The target is a C40 family peptidase from Mycobacterium.

Target sequence: MPPGRGGQAVQAALSKLGRPYVWGAKGPSAFDCSGLTGWAWRQAGVQLGPDTYTQVNQGVAVPPGEVRAGDLIFPKASYDGRGPGHVMLAISSTQVVHAPQTGDVVRIAPMPPGFIARRPVAT

Starting antibody Fv, numbered sequentially along each chain: VH: EVQLVQSGAEVKKPGESLKISCKGSGYDVTKYAIGWVRQMPGKGLEWMGIIDLKHSVTRYSPSFQGQVTISADKSISTAYLQWSSLKASDTAMYYCARMVNISERNTYFDYWGQGTLVTVSS VL: QSVLTQPPSVSGAPGQRVTISCTGSSSLNLDRDYVHWYQQLPGTAPKLLIYGSNKRASGVPDRFSGSKSGTSASLAITGLQSEDEADYYCQSVLFSEYVIVFGGGTKLTVL

Predicted complex (target, then binder):
Amino acid sequence: MPPGRGGQAVQAALSKLGRPYVWGAKGPSAFDCSGLTGWAWRQAGVQLGPDTYTQVNQGVAVPPGEVRAGDLIFPKASYDGRGPGHVMLAISSTQVVHAPQTGDVVRIAPMPPGFIARRPVAT
Amino acid sequence: EVQLVQSGAEVKKPGESLKISCKGSGYDVTKYAIGWVRQMPGKGLEWMGIIDLKHSVTRYSPSFQGQVTISADKSISTAYLQWSSLKASDTAMYYCARMVNISERNTYFDYWGQGTLVTVSS
Amino acid sequence: QSVLTQPPSVSGAPGQRVTISCTGSSSLNLDRDYVHWYQQLPGTAPKLLIYGSNKRASGVPDRFSGSKSGTSASLAITGLQSEDEADYYCQSVLFSEYVIVFGGGTKLTVL
Repeated sequence: MPPGRGGQAVQAALSKLGRPYVWGAKGPSAFDCSGLTGWAWRQAGVQLGPDTYTQVNQGVAVPPGEVRAGDLIFPKASYDGRGPGHVMLAISSTQVVHAPQTGDVVRIAPMPPGFIARRPVAT
Repeated sequence: EVQLVQSGAEVKKPGESLKISCKGSGYDVTKYAIGWVRQMPGKGLEWMGIIDLKHSVTRYSPSFQGQVTISADKSISTAYLQWSSLKASDTAMYYCARMVNISERNTYFDYWGQGTLVTVSS
Repeated sequence: QSVLTQPPSVSGAPGQRVTISCTGSSSLNLDRDYVHWYQQLPGTAPKLLIYGSNKRASGVPDRFSGSKSGTSASLAITGLQSEDEADYYCQSVLFSEYVIVFGGGTKLTVL
């Protein structure tokens, strides 16, 4: 797929498969969930907010059936009454890449069954 | 039962090195980060940094970056805090604590070690 | 520099209600952040008391409660007992720097 900004972000995130999850890490050697998405989109020239509660309000809303590479995916199961506790980066309509939790690494996973999606835009 | 057991009190002179330990038990130590917290005599709590025991990846508070070394040995479930050259101002109680990350803004310490008193005097 | 501000001390007689405040500086938005509370009895390590702003840790009596309003959080202790005499710390995350921050601590004296 020729990279638009979303494709560039996905390529950047995939280059970090296997890097550890660490709370508060923003790359390039370790990441938390929003640190991975923020770092990946910064490689595409777009700055995201520092956490899931900020990132969920950035860009434009994306209907679930219109998800494409680079969209931010916020699992509904991660919501804690204040907003999402987790964020992932869509590779396609069926797969994401994310930094999941302490003890794990940046890895590919299936798209979660319920989510909110946002598409970052250049500021 | 979750326990964090720290090495015993230390009395040192300025310029000496020191490495103190925090051993976790009763849980999967590879699923949690360990934080180090300083409490100077008569003062409050100061976060120093964290380490992920599985990958030995550290993050330091800006105030402590370059002042101490945090490390781990996951084969014995132990985190370490280390000085290459102690100063009298390092006199304090040092706690390790297990970090819980519900989310990026919802992070706290649910279990604490008993503390290691470090006294540095000439 | 971001700070969590607590009163240095509070006091109350046995059976009374006391509150301890924890106020964020302009760099901390406690409306969206979580505040946690620790009790440190004399000569002991801190112990988690309240997490997620209002949830009691295991074994903590329900006379301890946490709340938030605006930019301030509060720990309330009802039915004050002599064993409640301790230092109390609030804690949050300065998200702009990903730094864990503690309040300066409040010494509770039971009269």

All structures and changes in binding described here are computed predictions, not measurements.

## Mutant 1

Mutating VH arginine 59 to threonine and VL aspartate 33 to serine greatly reduces predicted binding. In the starting design, which remains the baseline, VH Arg59 lies against target Val22 and Gly24 and hydrogen-bonds to the Trp23 backbone, whereas VL Asp33 has no consistent contact. The mutant cannot be placed reliably on the target, so its contacts are unknown.

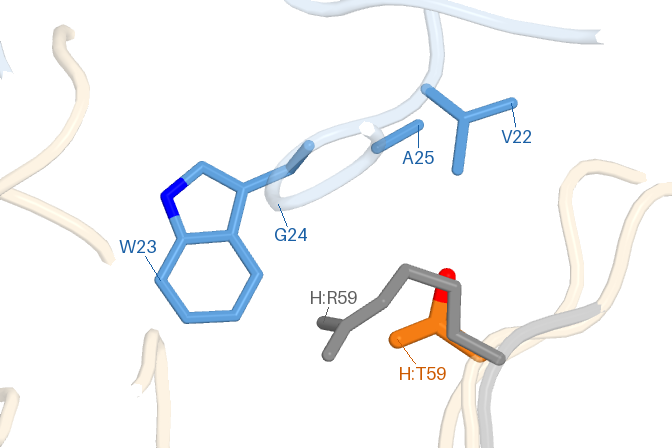
VH arginine 59 to threonine, with the old side chain in gray, the new one in orange and target Val22, Trp23, Gly24 and Ala25 in blue. These views use one predicted model apiece and draw its polar contacts as dashes; the text goes by what most predictions agree on, which may be fewer bonds.

## Mutant 2

VH arginine 59 to tyrosine is predicted to impair binding severely. Again, no dependable binding mode emerges. This single mutation suggests that the arginine matters, perhaps because its long, flexible side chain can both cover the target loop and reach its backbone.

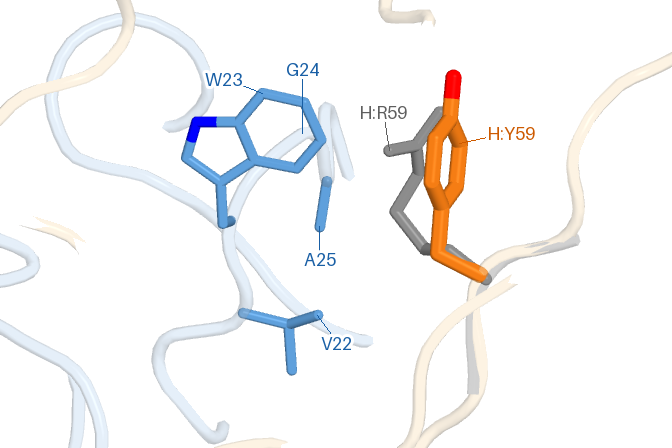
VH arginine 59 to tyrosine, beside target residues Val22 to Ala25.

## Mutant 3

With VH arginine 105 to histidine, predicted affinity increases substantially. The CDR-H3 arginine forms a salt bridge with target Asp51 and rests against Tyr53. Histidine hydrogen-bonds to Asp51 and packs against both residues, although neighbouring VH Glu104 loses its bond to the target Ser34 backbone. A compact polar ring appears to fit here better than a long cation. This mutant becomes the baseline.

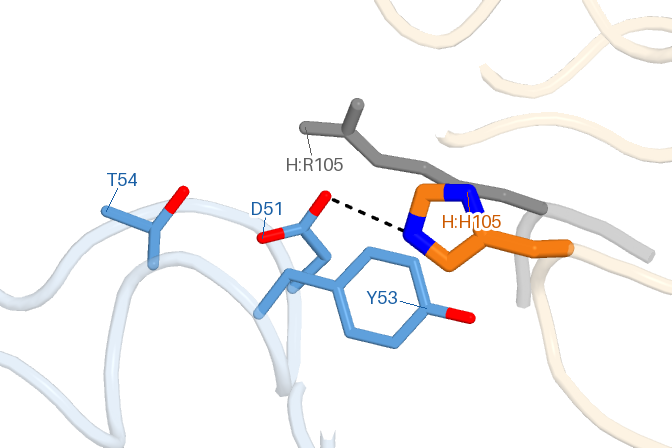
VH arginine 105 to histidine, with target Asp51, Tyr53 and Thr54.

## Mutant 4

VL aspartate 31 to tryptophan leaves predicted binding essentially unchanged. Either residue at this CDR-L1 position hydrogen-bonds to target Arg82 through its own backbone, which may explain why so different a side chain is tolerated. The baseline keeps aspartate.

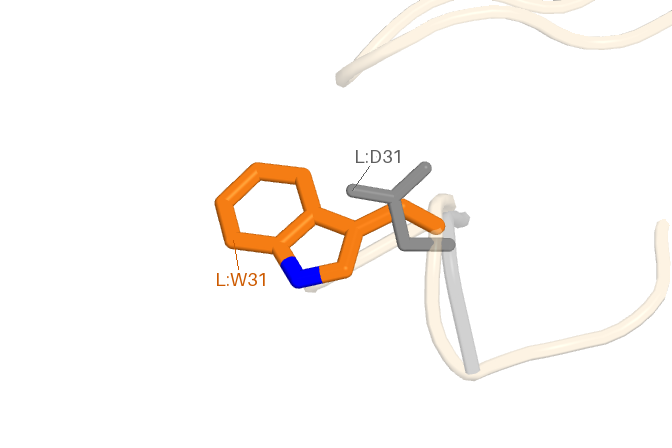
VL aspartate 31 to tryptophan, with no target residue near enough to be shown.

## Mutant 5

Together, VH threonine 107 to valine and VL aspartate 33 to valine are expected to enhance affinity. VH Val107 gives up the threonine's hydrogen bond to target Trp23 but stays against it, offering a nonpolar surface that plausibly suits the indole. VL Asp33 only grazes target Arg82, and its replacement has no persistent contact.

Nearby, VL Asp31 gains a salt bridge to target Arg82, and VL Arg32 replaces VL Lys68 as a positive charge close to that residue. The contributions of the two mutations cannot be separated, and both enter the baseline.

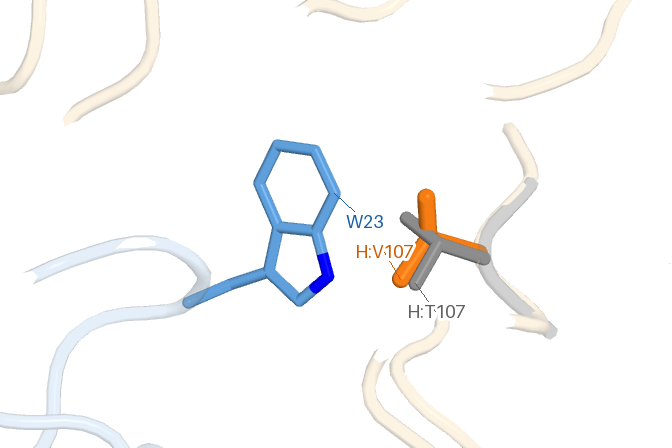
VH threonine 107 to valine, next to target Trp23.

## Mutant 6

The modelled interface deteriorates when VH lysine 31 to tyrosine is combined with VL arginine 32 to asparagine. At VH 31, both residues merely brush target Thr102. VL Arg32, however, forms a salt bridge with target Asp51, packs against Tyr53 and hydrogen-bonds to Thr54. The shorter, neutral asparagine scarcely reaches target Tyr53 and Arg82, and the VL Asp31 salt bridge also disappears. The VL mutation is thus the likelier cause, though it is not tested alone. Neither is kept.

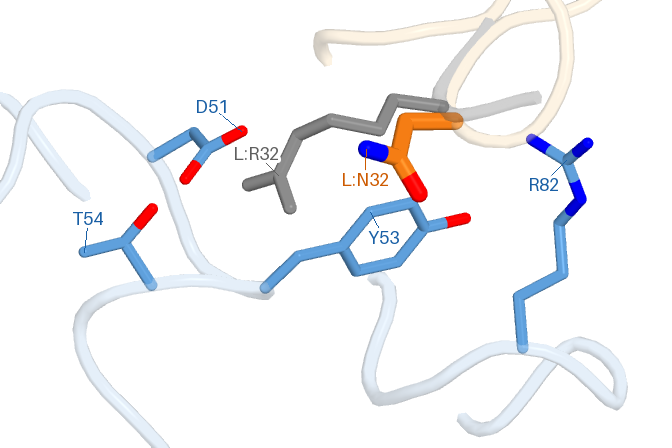
VL arginine 32 to asparagine, among target Asp51, Tyr53, Thr54 and Arg82.

## Mutant 7

VH histidine 105 to phenylalanine is expected to reduce affinity. Phenylalanine preserves the packing against target Asp51 and Tyr53 but cannot hydrogen-bond to the carboxylate, and the salt bridge between VL Asp31 and target Arg82 is lost. A ring without a polar group seems insufficient beside this acid, and histidine stays.

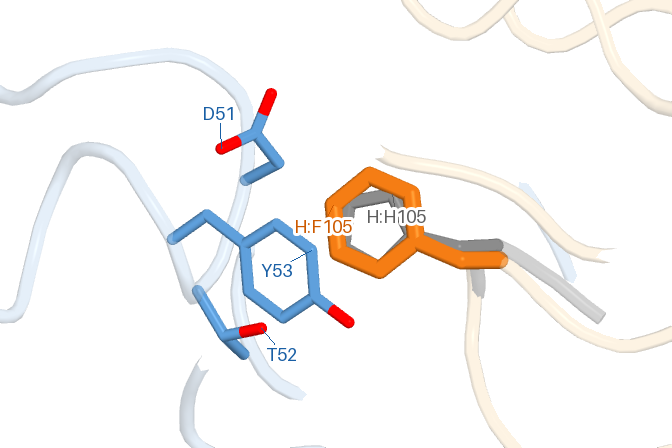
VH histidine 105 to phenylalanine, with target Asp51, Thr52 and Tyr53.

## Mutant 8

On mutation of VL phenylalanine 95 to leucine, the modelled interface improves. The CDR-L3 phenylalanine lies against target Pro50 and Asp51, while leucine makes only marginal contact with Asp51. The gains appear at VH Glu104, which acquires a salt bridge to target Lys26 and packing against Asp32 and Cys33. It also loses its proximity to the like charge of target Asp51, along with a hydrogen bond to Thr52. The smaller side chain may therefore act indirectly, letting CDR-H3 settle more favorably. Leucine joins the baseline.

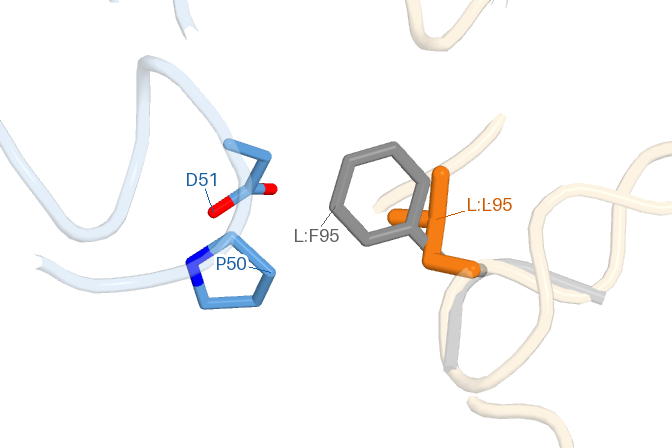
VL phenylalanine 95 to leucine, beside target Pro50 and Asp51.

## Mutant 9

After VH lysine 54 to leucine, predicted affinity is about the same. Both CDR-H2 residues contact target Gly103, but only lysine hydrogen-bonds to its backbone. That bond apparently adds little net benefit. The mutation is not carried forward.

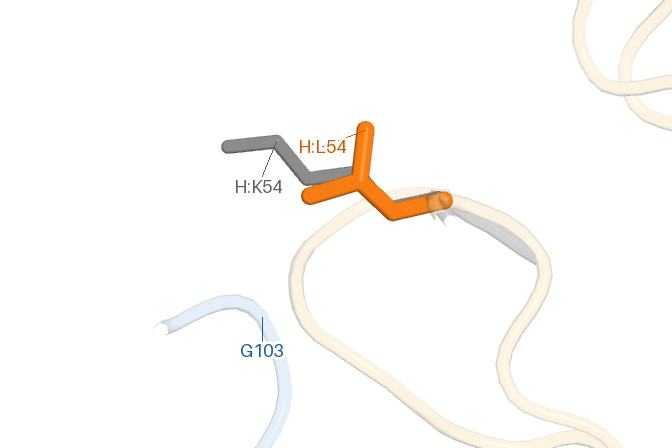
VH lysine 54 to leucine, next to target Gly103.

## Mutant 10

Pairing VL aspartate 31 to glycine with VL tyrosine 98 to lysine reduces predicted binding. VL Asp31 now only skims target Arg82, to which glycine makes a backbone hydrogen bond. In CDR-L3, VL Tyr98 spans target Trp23, Gly24, Lys26 and Pro50, hydrogen-bonding to Lys26 and the Pro50 backbone. Lysine retains the Gly24 contact and the Pro50 bond, and adds a salt bridge to target Asp32 and a hydrogen bond to Ser34.

These additions seem not to repay the lost ring packing. VH Glu104 also loses its salt bridge to target Lys26, and VH Ser103 its contact with target Gly85. Neither mutation is isolated, and the baseline stands.

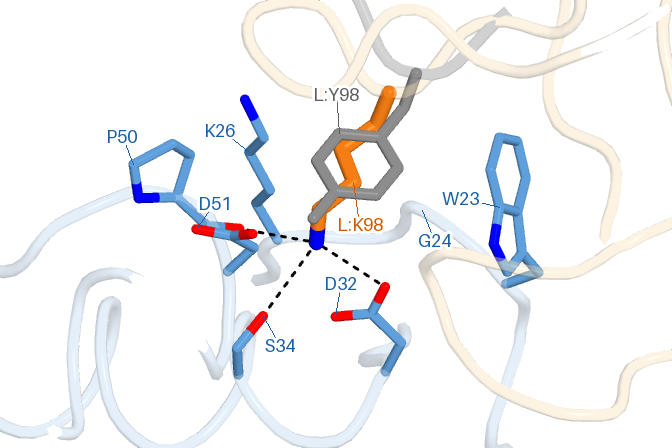
VL tyrosine 98 to lysine, with target residues including Trp23, Lys26, Asp32, Ser34 and Pro50.

## Mutant 11

For VL tyrosine 98 to phenylalanine, predicted binding is effectively unchanged. Phenylalanine covers the same target residues without the hydrogen bonds to Lys26 and Pro50, suggesting that the ring matters more than the hydroxyl. Tyrosine is retained.

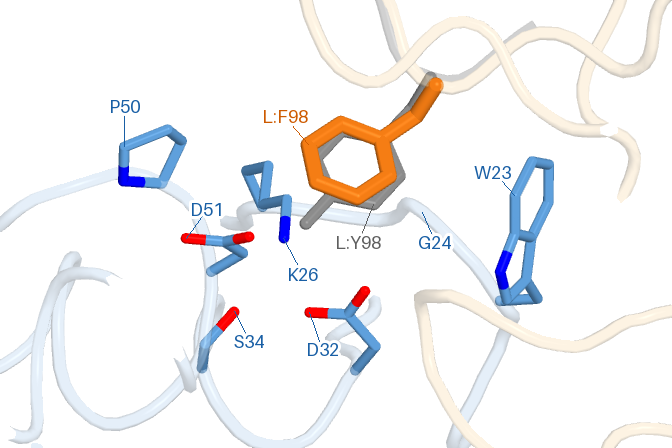
VL tyrosine 98 to phenylalanine, with target residues including Trp23, Gly24, Lys26 and Pro50.

## Mutant 12

VH lysine 31 to arginine has little effect on expected affinity. The CDR-H1 lysine lightly touches target Thr102, and arginine extends this glancing contact to Gln101 and Gly103 without forming a firm interaction. The baseline is unaltered.

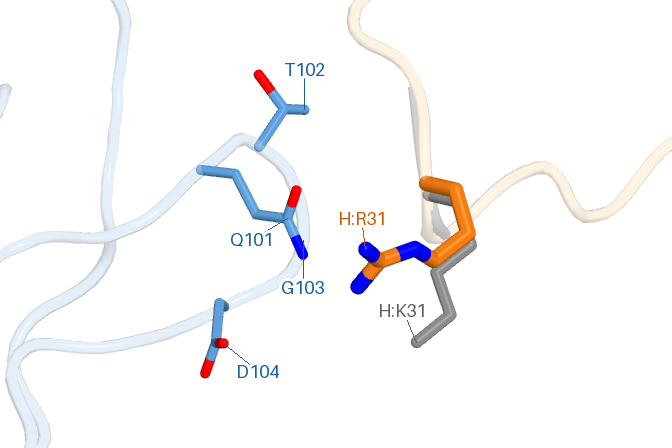
VH lysine 31 to arginine, near target residues Gln101 to Asp104.

## Mutant 13

With VH arginine 59 to tyrosine and VL arginine 32 to valine, predicted affinity decreases. In this background VH Tyr59 can be modelled against target Trp23 and Gly24, but it lacks the arginine's backbone hydrogen bond and its contacts with Val22 and Ala25. VL Val32 still meets target Tyr53 but cannot form the polar bonds to Asp51 and Thr54. The VH Glu104 salt bridge is lost too. Either mutation could contribute, and both arginines remain in the baseline.

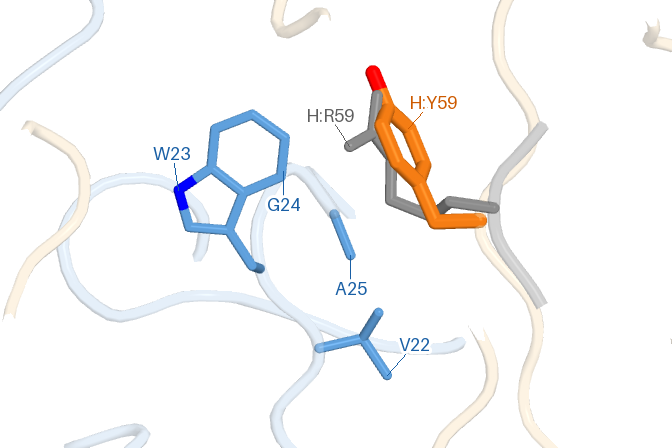
VH arginine 59 to tyrosine, alongside target Val22, Trp23, Gly24 and Ala25.

## Mutant 14

VH arginine 59 to isoleucine plus VH asparagine 101 to leucine is predicted to impair binding. Isoleucine contacts target Val22 and Ala25 but loses Gly24 and the bond to the Trp23 backbone. VH Asn101 hydrogen-bonds to target Tyr21 and Thr102 and lies against Trp23, whereas leucine only packs against Tyr21 and Trp23. New contacts from VH Trp47 and VL Leu95 apparently do not offset the missing polar interactions, which again include the VH Glu104 salt bridge. The cost cannot be assigned to one mutation, and neither is adopted.

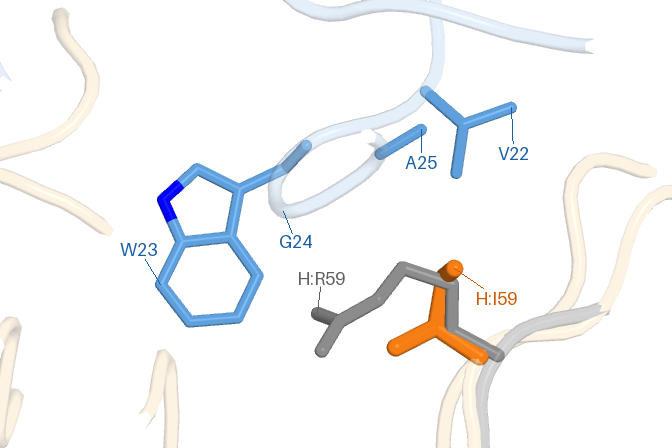
VH arginine 59 to isoleucine, beside target residues Val22 to Ala25.

## Mutant 15

Combining VH histidine 105 to arginine with VL tyrosine 98 to lysine is expected to reduce affinity. Arginine keeps the contact with target Tyr53 but hydrogen-bonds to Thr52 and the Pro84 backbone instead of Asp51. VL Lys98 exchanges ring packing for polar contacts as in mutant 10, with the same losses at VH Ser103 and Glu104. The result is consistent with a preference for rings at both positions, although their shares are unresolved. The baseline is kept.

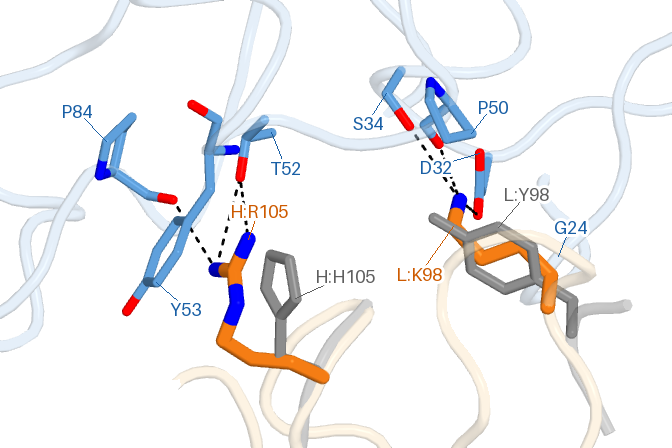
VL tyrosine 98 to lysine and VH histidine 105 to arginine, with target residues including Asp32, Ser34, Pro50, Thr52, Tyr53 and Pro84.

## Mutant 16

VH tyrosine 32 to histidine makes no appreciable difference to predicted binding. Both rings at this CDR-H1 position only just reach target Thr102, so there seems to be little to gain or lose. The mutation is not retained.

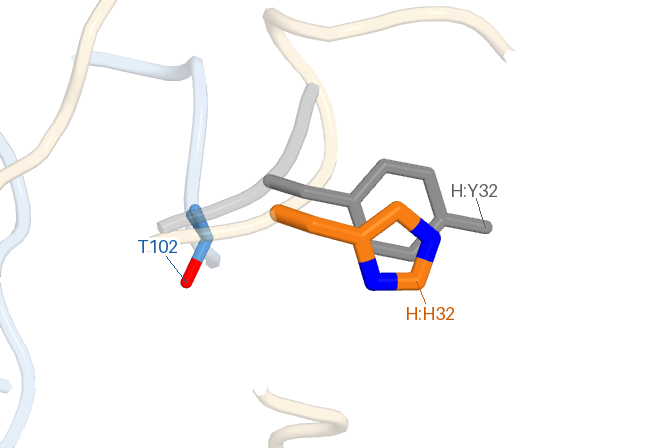
VH tyrosine 32 to histidine, near target Thr102.

## Final design and target preferences

The best design in the series is mutant 8, whose predicted binding is greatly improved over the start and whose interface is modelled with confidence. It carries VH arginine 105 to histidine, VH threonine 107 to valine, VL aspartate 33 to valine and VL phenylalanine 95 to leucine.

Final sequence: VH: EVQLVQSGAEVKKPGESLKISCKGSGYDVTKYAIGWVRQMPGKGLEWMGIIDLKHSVTRYSPSFQGQVTISADKSISTAYLQWSSLKASDTAMYYCARMVNISEHNVYFDYWGQGTLVTVSS VL: QSVLTQPPSVSGAPGQRVTISCTGSSSLNLDRVYVHWYQQLPGTAPKLLIYGSNKRASGVPDRFSGSKSGTSASLAITGLQSEDEADYYCQSVLLSEYVIVFGGGTKLTVL

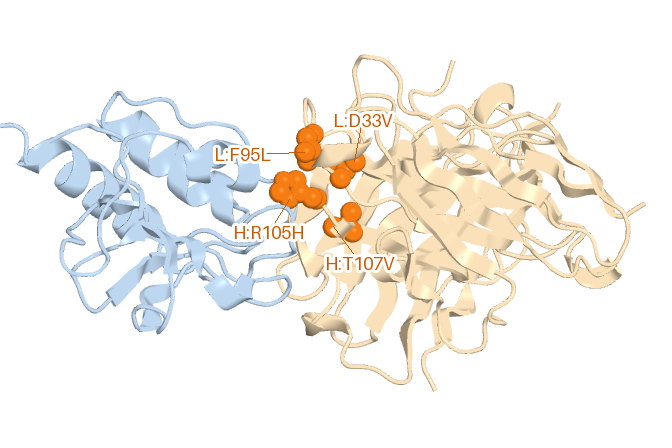
The final complex, with the target in pale blue, the binder in pale orange and side chains that differ from the start as orange spheres.

The predictions favor a largely nonpolar cradle for target Trp23, supplied by VH Ile50, Met99 and Val107 and VL Val93 and Ile100, with tyrosine or phenylalanine at VL 98. Around it they favor specific polar partners: VH Arg59 for the target Trp23 backbone, VH Asn101 for target Tyr21 and Thr102, and VH Glu104 for target Lys26 and Ser34. Target Asp51 and Tyr53 are best served by a hydrogen-bonding ring, VH His105, together with the positive charge of VL Arg32, while leucine is preferred to phenylalanine at nearby VL 95. Single mutations support the choices at VH 59 and 105 and VL 95 and 98; the others rest on paired mutations or modelled contacts alone.

VH 31, 32 and 54 and VL 31 tolerate the single mutations tried but gain nothing from them. The predictions argue against replacing VH Arg59, removing the polar groups that face target Asp51, or trading the ring at VL 98 for lysine, even when that creates a new salt bridge.